Side-chain changes in a minibinder against a phage head-tail adapter protein

The target was a phage head-tail adapter protein from Lactobacillaceae.

Target sequence: MKTTYKRPTTSSGDLRTPIAFYRMTENEGIEPGEMLTEPLFECLSQAYAPSNKDNAILETHGVKRGVTVKIRDTRGGFFPKNNDGAVIDDYRYQNVHGENIVWNVVDVRPDFEDDRFIVVVLGESE

Starting minibinder sequence: HPIAPAVAEFRRAMEEGSAKEVLRLFMRRLRENEPPASAELLELARELRRFNGEYAPPEDGIDFSLLRDGGSVIVTLEDADGSSTVRVRQ

Structure prediction before any mutation:
Amino acid sequence: MKTTYKRPTTSSGDLRTPIAFYRMTENEGIEPGEMLTEPLFECLSQAYAPSNKDNAILETHGVKRGVTVKIRDTRGGFFPKNNDGAVIDDYRYQNVHGENIVWNVVDVRPDFEDDRFIVVVLGESE
Amino acid sequence: HPIAPAVAEFRRAMEEGSAKEVLRLFMRRLRENEPPASAELLELARELRRFNGEYAPPEDGIDFSLLRDGGSVIVTLEDADGSSTVRVRQ
Repeated sequence: MKTTYKRPTTSSGDLRTPIAFYRMTENEGIEPGEMLTEPLFECLSQAYAPSNKDNAILETHGVKRGVTVKIRDTRGGFFPKNNDGAVIDDYRYQNVHGENIVWNVVDVRPDFEDDRFIVVVLGESE
Repeated sequence: HPIAPAVAEFRRAMEEGSAKEVLRLFMRRLRENEPPASAELLELARELRRFNGEYAPPEDGIDFSLLRDGGSVIVTLEDADGSSTVRVRQ
């Protein structure tokens, strides 16, 4: 069917969910109810349930709840680092008070099927 | 008001269901603003990112990103036809 599914080779249309990344320092924490200052990088993402591999990585870090996002590789601009903060701007990723959940970057890897993208595994600490 | 006409153009294009037209209008505005776009255009870029994330079909989608670099924000737009980058002072 034409409208659905001339799959463009670009995935910019597949990246529809806004996400913001924050660089963390040792003397700067994210506490419950505390707003992040300013994001270092904002872009669009595709957010989805962690794979079995991603869940294994999350378990190794003691993380029970996670989400995996795909973003475009900036090729030298911004690259997420482990322990960076991330906020997804989507109602499905909000707490019971309607506040966006603050995630931490647990793993970053290239998308081996399409090198225009990177895959970021995000975890929420208990 | 510099941002209001641009918003009207984008809203009209979104109502007509053409993310490609929204991208084209936005890219034209960025290219016509030399030096880097005003803070008002940066806010429009953020609003366009939200609209694109909510409304654009996959084949017409635009990849937007904002990277802070000192007192500036680097706005990058990419579609099927290529990439454009604009530095905006805050």

All structures and all shifts in binding described here were predicted by computation, and none was checked by experiment.

Mutating binder Phe64 to His, in strand 1, lowered the predicted affinity. The phenylalanine had only grazed target Glu42, Cys43 and Leu44, yet the histidine variant could not be placed reliably on the target. Such light contacts hardly explain the loss, so the hydrophobic ring may have mattered for the binder's own fold. The starting sequence remained the working design, the best so far and the basis for each comparison.

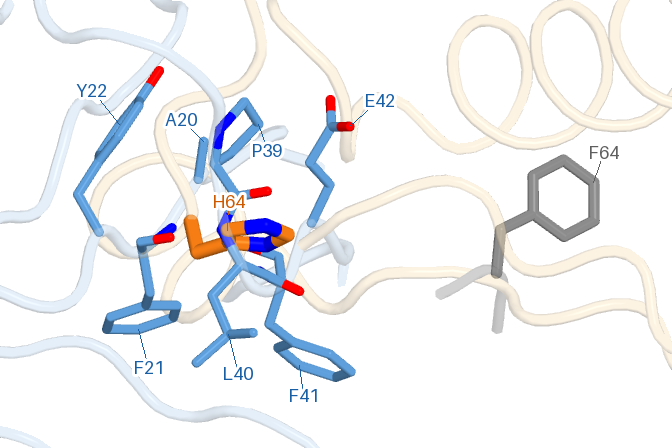
Phe64 to His laid onto the earlier pose, with the old side chain gray, the new one orange and target residues, including Leu40, Phe41 and Glu42, blue. Dashes in these pictures mark polar contacts in a single prediction; a bond that most other predictions lack is treated as absent in the text.

Changing binder Leu67 to Val, on the same strand, also gave a lower predicted affinity. Leucine had rested against a hydrophobic patch formed by target Leu40, Phe41, Gly77 and Phe78. With valine the binding arrangement became uncertain, perhaps because the shorter side chain could not reach across that patch. Leu67 stayed.

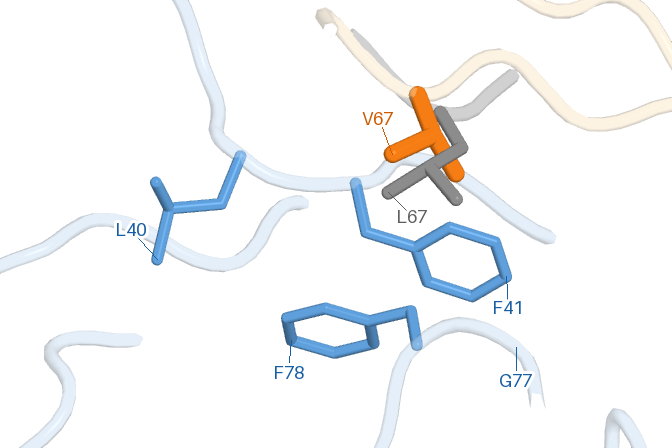
Leu67 to Val, with target Leu40, Phe41, Gly77 and Phe78.

Predicted affinity fell when Glu59, in a binder loop, was mutated to Val. The glutamate had made only marginal contact with target Lys6, and the variant gave no dependable model of the complex. A weak charge attraction may have been lost, or a beta-branched residue may have suited the loop poorly. The mutation was dropped.

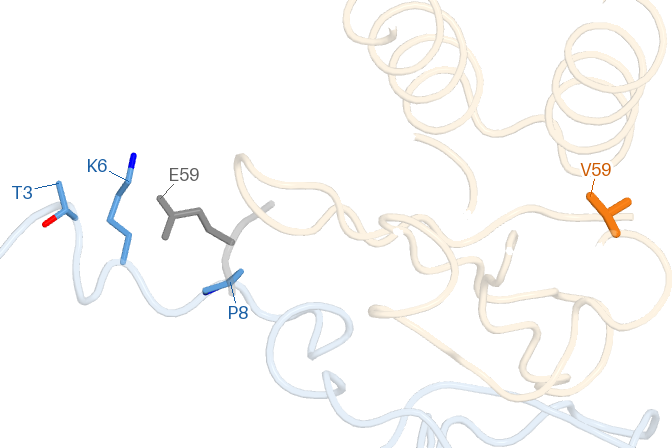
Glu59 to Val laid onto the earlier pose, with target Thr3, Lys6 and Pro8.

The mutation Tyr55 to Asn, in binder helix 3, raised the predicted affinity. Neither residue kept a consistent contact with the target, so the contacts did not explain the gain. Asparagine is common where helices end and may have favored the local backbone shape. This variant became the working design.

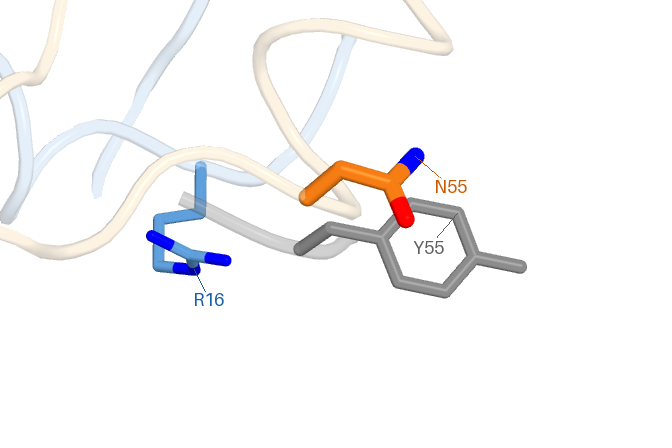
Tyr55 to Asn, with target Arg16.

In binder strand 1, Leu66 to Ile produced a lower predicted affinity. Both residues lay against target Glu42 and shared a main-chain hydrogen bond with it, but in the variant the neighboring binder Leu67 lost contact with target Gly77. Moving the side-chain branch closer to the backbone may have shifted how the strand sat. Leucine was retained.

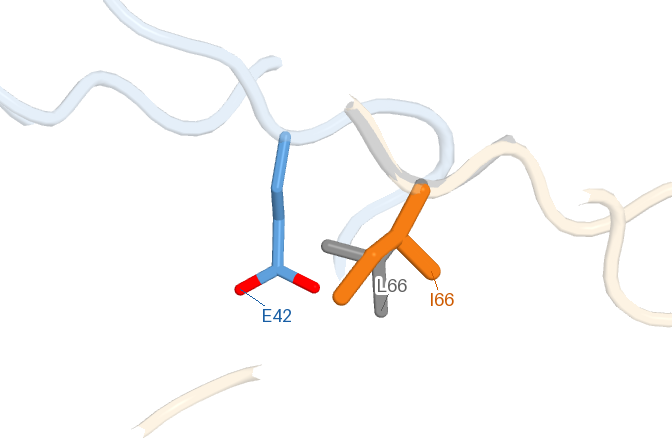
Leu66 to Ile, with target Glu42.

Mutating binder Leu67 to Arg left the predicted affinity about the same. Arginine kept the contacts with target Phe41, Gly77 and Phe78 and gave up the one with Leu40. Although its tip is charged, arginine has a long aliphatic stem, which probably covered much of the same surface. The working design kept leucine.

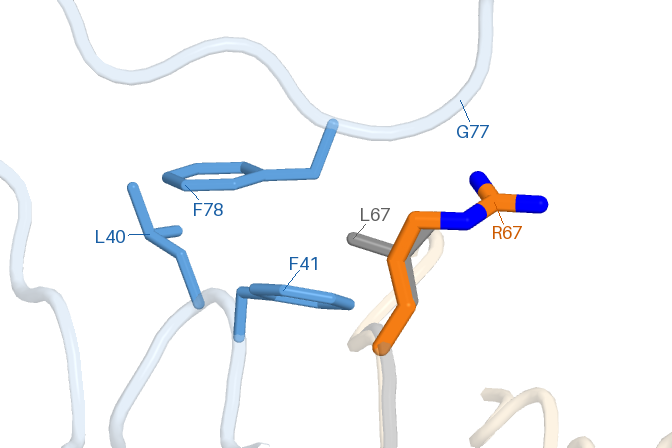
Leu67 to Arg, with target Leu40, Phe41, Gly77 and Phe78.

With Arg46 to Tyr, in binder helix 3, predicted affinity was much lower. Arg46 had no persistent target contact in the working design at this stage, and the variant's position on the target was unresolved, so no specific lost contact accounted for the drop. A rigid aromatic ring may have fitted badly where a flexible, positive side chain had been. Arg46 stayed.

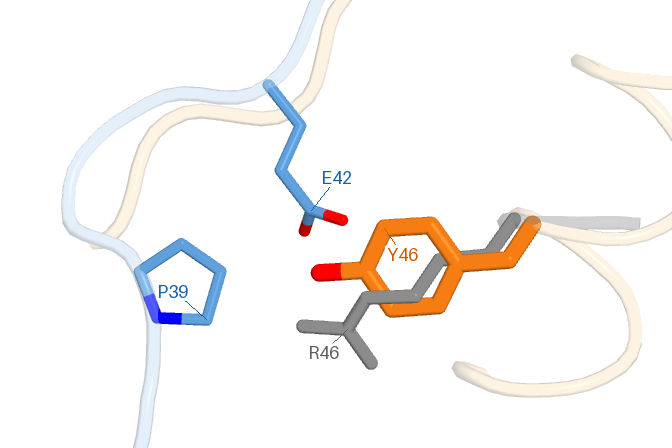
Arg46 to Tyr laid onto the earlier pose, with target Pro39 and Glu42.

The binder variant Leu67 to Ala had a far lower predicted affinity and was set aside. No reliable complex emerged, and a lone methyl group was unlikely to replace leucine against target Leu40, Phe41, Gly77 and Phe78. Together, the substitutions suggested that reach mattered here: long arginine was tolerated, shorter valine was costly, and alanine was costlier still.

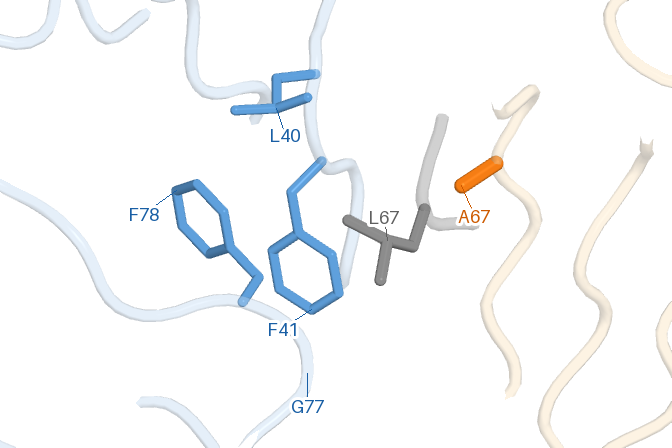
Leu67 to Ala laid onto the earlier pose, with target Leu40, Phe41, Gly77 and Phe78.

Changing binder Leu66 to Asn lowered the predicted affinity sharply. Leucine had met target Glu42 through both backbone and side chain, whereas the variant had no well-defined binding mode. Asparagine could in principle make the same backbone hydrogen bond, but it is polar and a poor strand former, and either property could have hurt. It was not kept.

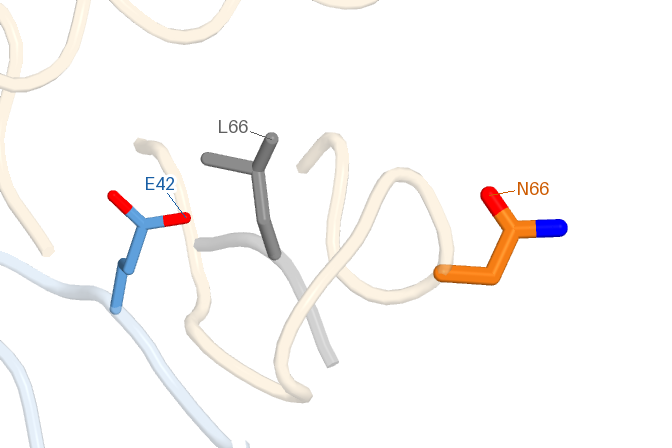
Leu66 to Asn laid onto the earlier pose, with target Glu42.

Predicted affinity was also much lower for binder Leu66 to Val, which was discarded. The modelled complex was too uncertain to show whether the pairing with target Glu42 survived. Valine is hydrophobic and favors strands, so those properties alone seemed insufficient. It shares isoleucine's beta branch and has one carbon fewer, which may explain why it fared worse.

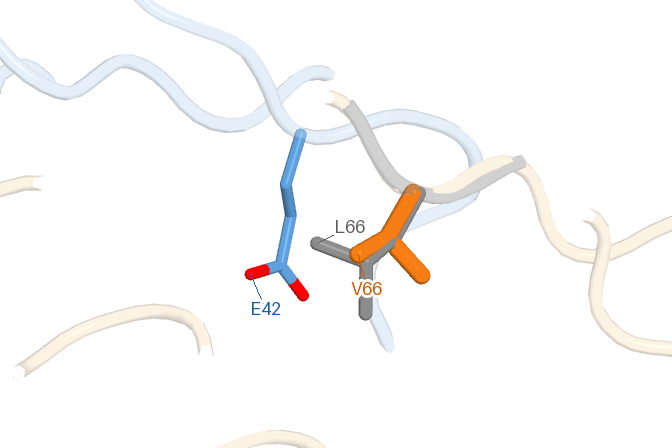
Leu66 to Val, with target Glu42.

Mutating binder Leu66 to Tyr likewise brought a large fall in predicted affinity. Leucine's fit against target Glu42 gave way to a complex that could not be modelled with confidence, possibly because the ring was too bulky. Since beta-branched, polar and aromatic replacements all lost ground, the position appeared to need leucine's particular size and shape. Leu66 remained.

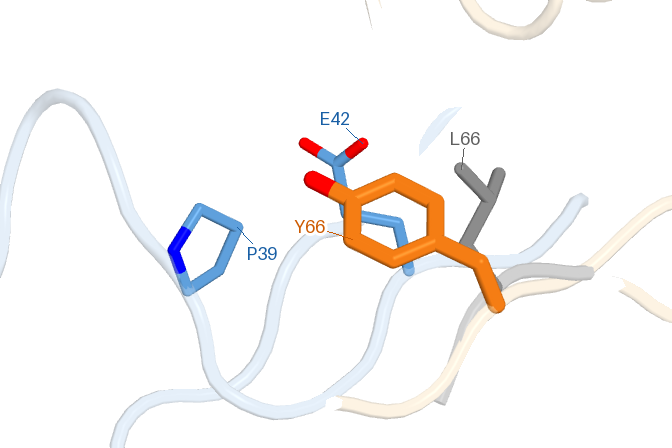
Leu66 to Tyr, with target Pro39 and Glu42.

In binder helix 3, Arg49 to Met gave a much higher predicted affinity. In the working design, arginine had leaned on target Leu44, while methionine spread across Glu42, Cys43 and Leu44. Elsewhere, binder Asn52 gained contact with target Leu44, and binder Glu78 formed a salt bridge with target Arg75. A flexible, uncharged side chain probably suited the nonpolar surface around Cys43 and Leu44 better, since it could settle there without the cost of burying a charge. Met49 joined Asn55 in the working design.

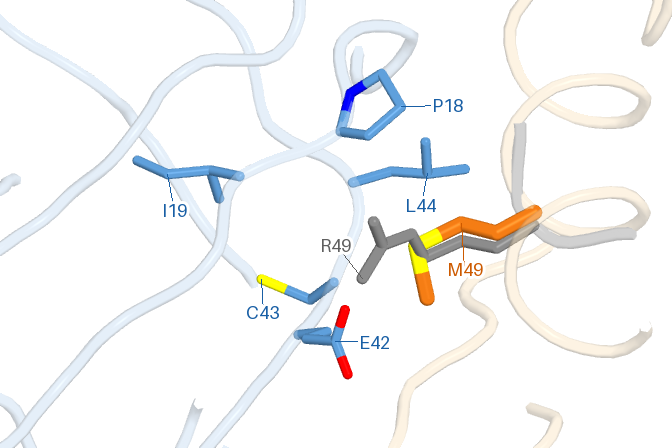
Arg49 to Met, with target Pro18, Ile19, Glu42, Cys43 and Leu44.

One helical turn away, binder Arg46 to Met lowered the predicted affinity. In the new working design, Arg46 lay along target Glu42 and formed a salt bridge with it. Methionine preserved the packing but could not pair with the charge. Binder Arg68 picked up a salt bridge to Glu42 and a contact with target Pro39, while binder Glu78 lost its bridge to target Arg75. The new contacts apparently did not compensate, and Arg46 was kept. The same substitution thus had opposite effects at positions 49 and 46, plausibly because one faced a largely nonpolar surface and the other an acidic side chain.

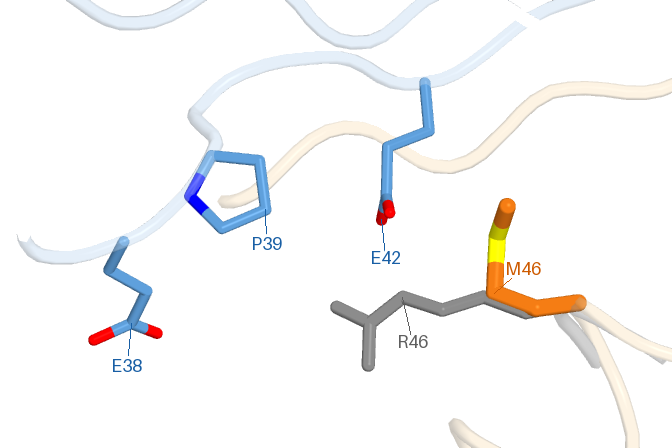
Arg46 to Met, with target Glu38, Pro39 and Glu42.

Predicted affinity was essentially unchanged by Glu78 to Phe, in binder strand 2. The glutamate's salt bridge with target Arg75 was exchanged for contact between the ring and target Arg72. Binder Met49 also reached target Pro18, while binder Asn52 lost contact with target Leu44. Aromatic rings can lie favorably against arginine, so gains and losses may have cancelled. Glu78 stayed in place.

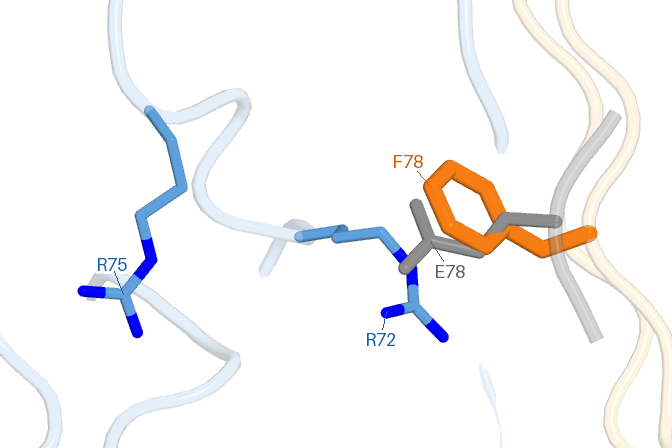
Glu78 to Phe, with target Arg72 and Arg75.

The binder loop mutation Pro57 to Glu made no appreciable difference to predicted affinity. Both residues merely brushed target Arg16, and the added negative charge formed no salt bridge with it. The bridge between binder Glu78 and target Arg75 disappeared, again at no evident cost, which suggested that it contributed little. The mutation was not carried forward.

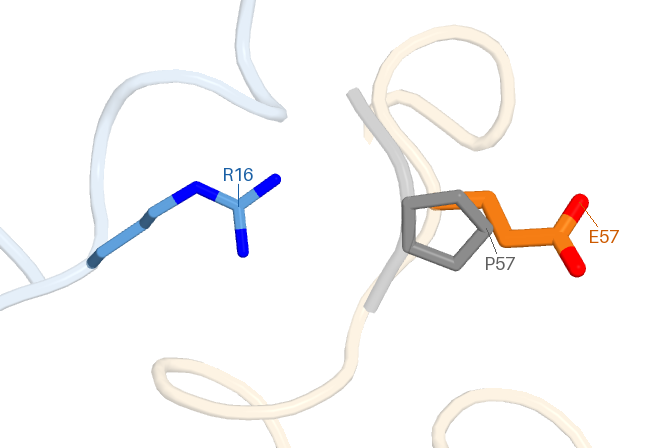
Pro57 to Glu, with target Arg16.

Changing Asn52 to Ala, in binder helix 3, led to a higher predicted affinity. Asparagine had sat against target Leu44, whereas alanine made only a glancing contact with target Arg16, and binder Met49 gained contact with target Pro18. Alanine favors helices more than asparagine does, and removing a polar amide from beside a leucine may also have let the helix seat better. Ala52 entered the working design.

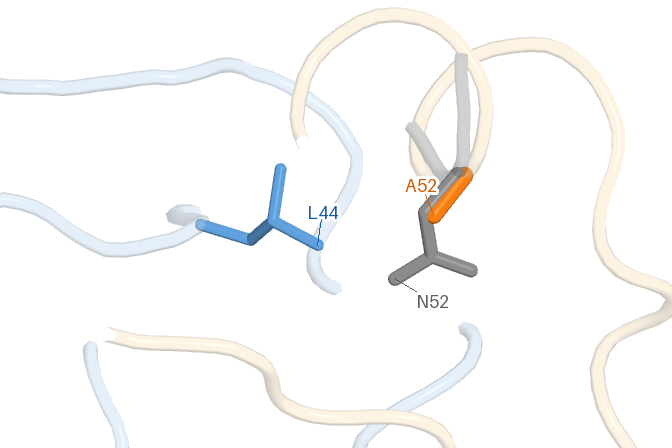
Asn52 to Ala, with target Leu44.

The best design overall combined Tyr55 to Asn, Arg49 to Met and Asn52 to Ala. Its predicted affinity was far higher than that of the starting minibinder, and its interface was modelled with confidence.

Final sequence: HPIAPAVAEFRRAMEEGSAKEVLRLFMRRLRENEPPASAELLELARELMRFAGENAPPEDGIDFSLLRDGGSVIVTLEDADGSSTVRVRQ

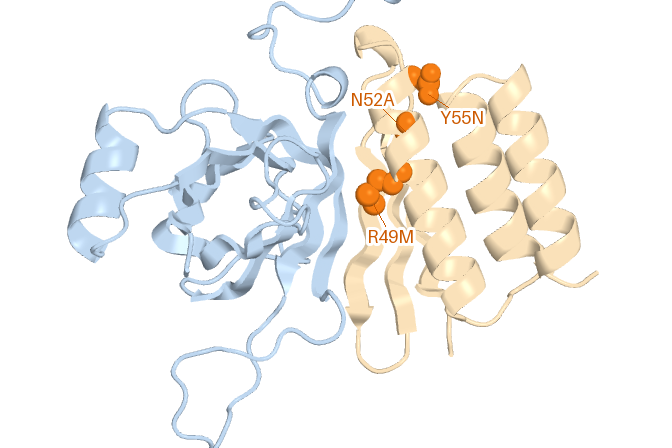
The whole final complex, with the target pale blue, the binder pale orange and the side chains that differ from the start as orange spheres.

For this target, the predictions favored a binder strand paired with the target's backbone, through hydrogen bonds from binder Leu66 to target Glu42 and from binder Arg68 to target Leu40. Position 66 did best with leucine, and position 67 with a side chain long enough to cover target Phe41, Gly77 and Phe78. On helix 3, they favored methionine at 49 against target Pro18, Glu42, Cys43 and Leu44, positive arginine at 46 beside target Glu42, small alanine at 52, and asparagine over tyrosine at 55. Further salt bridges joined binder Arg50 to target Asp89, binder Arg68 to target Glu38, and binder Asp63 and Glu78 to target Arg72. Of these binder residues only Glu78 was varied, and it tolerated phenylalanine. The predictions argued against shortening Leu67, replacing Leu66 even with a close relative, or removing the charge at 46, and also against histidine at 64 and valine at 59, where direct contact with the target had been slight.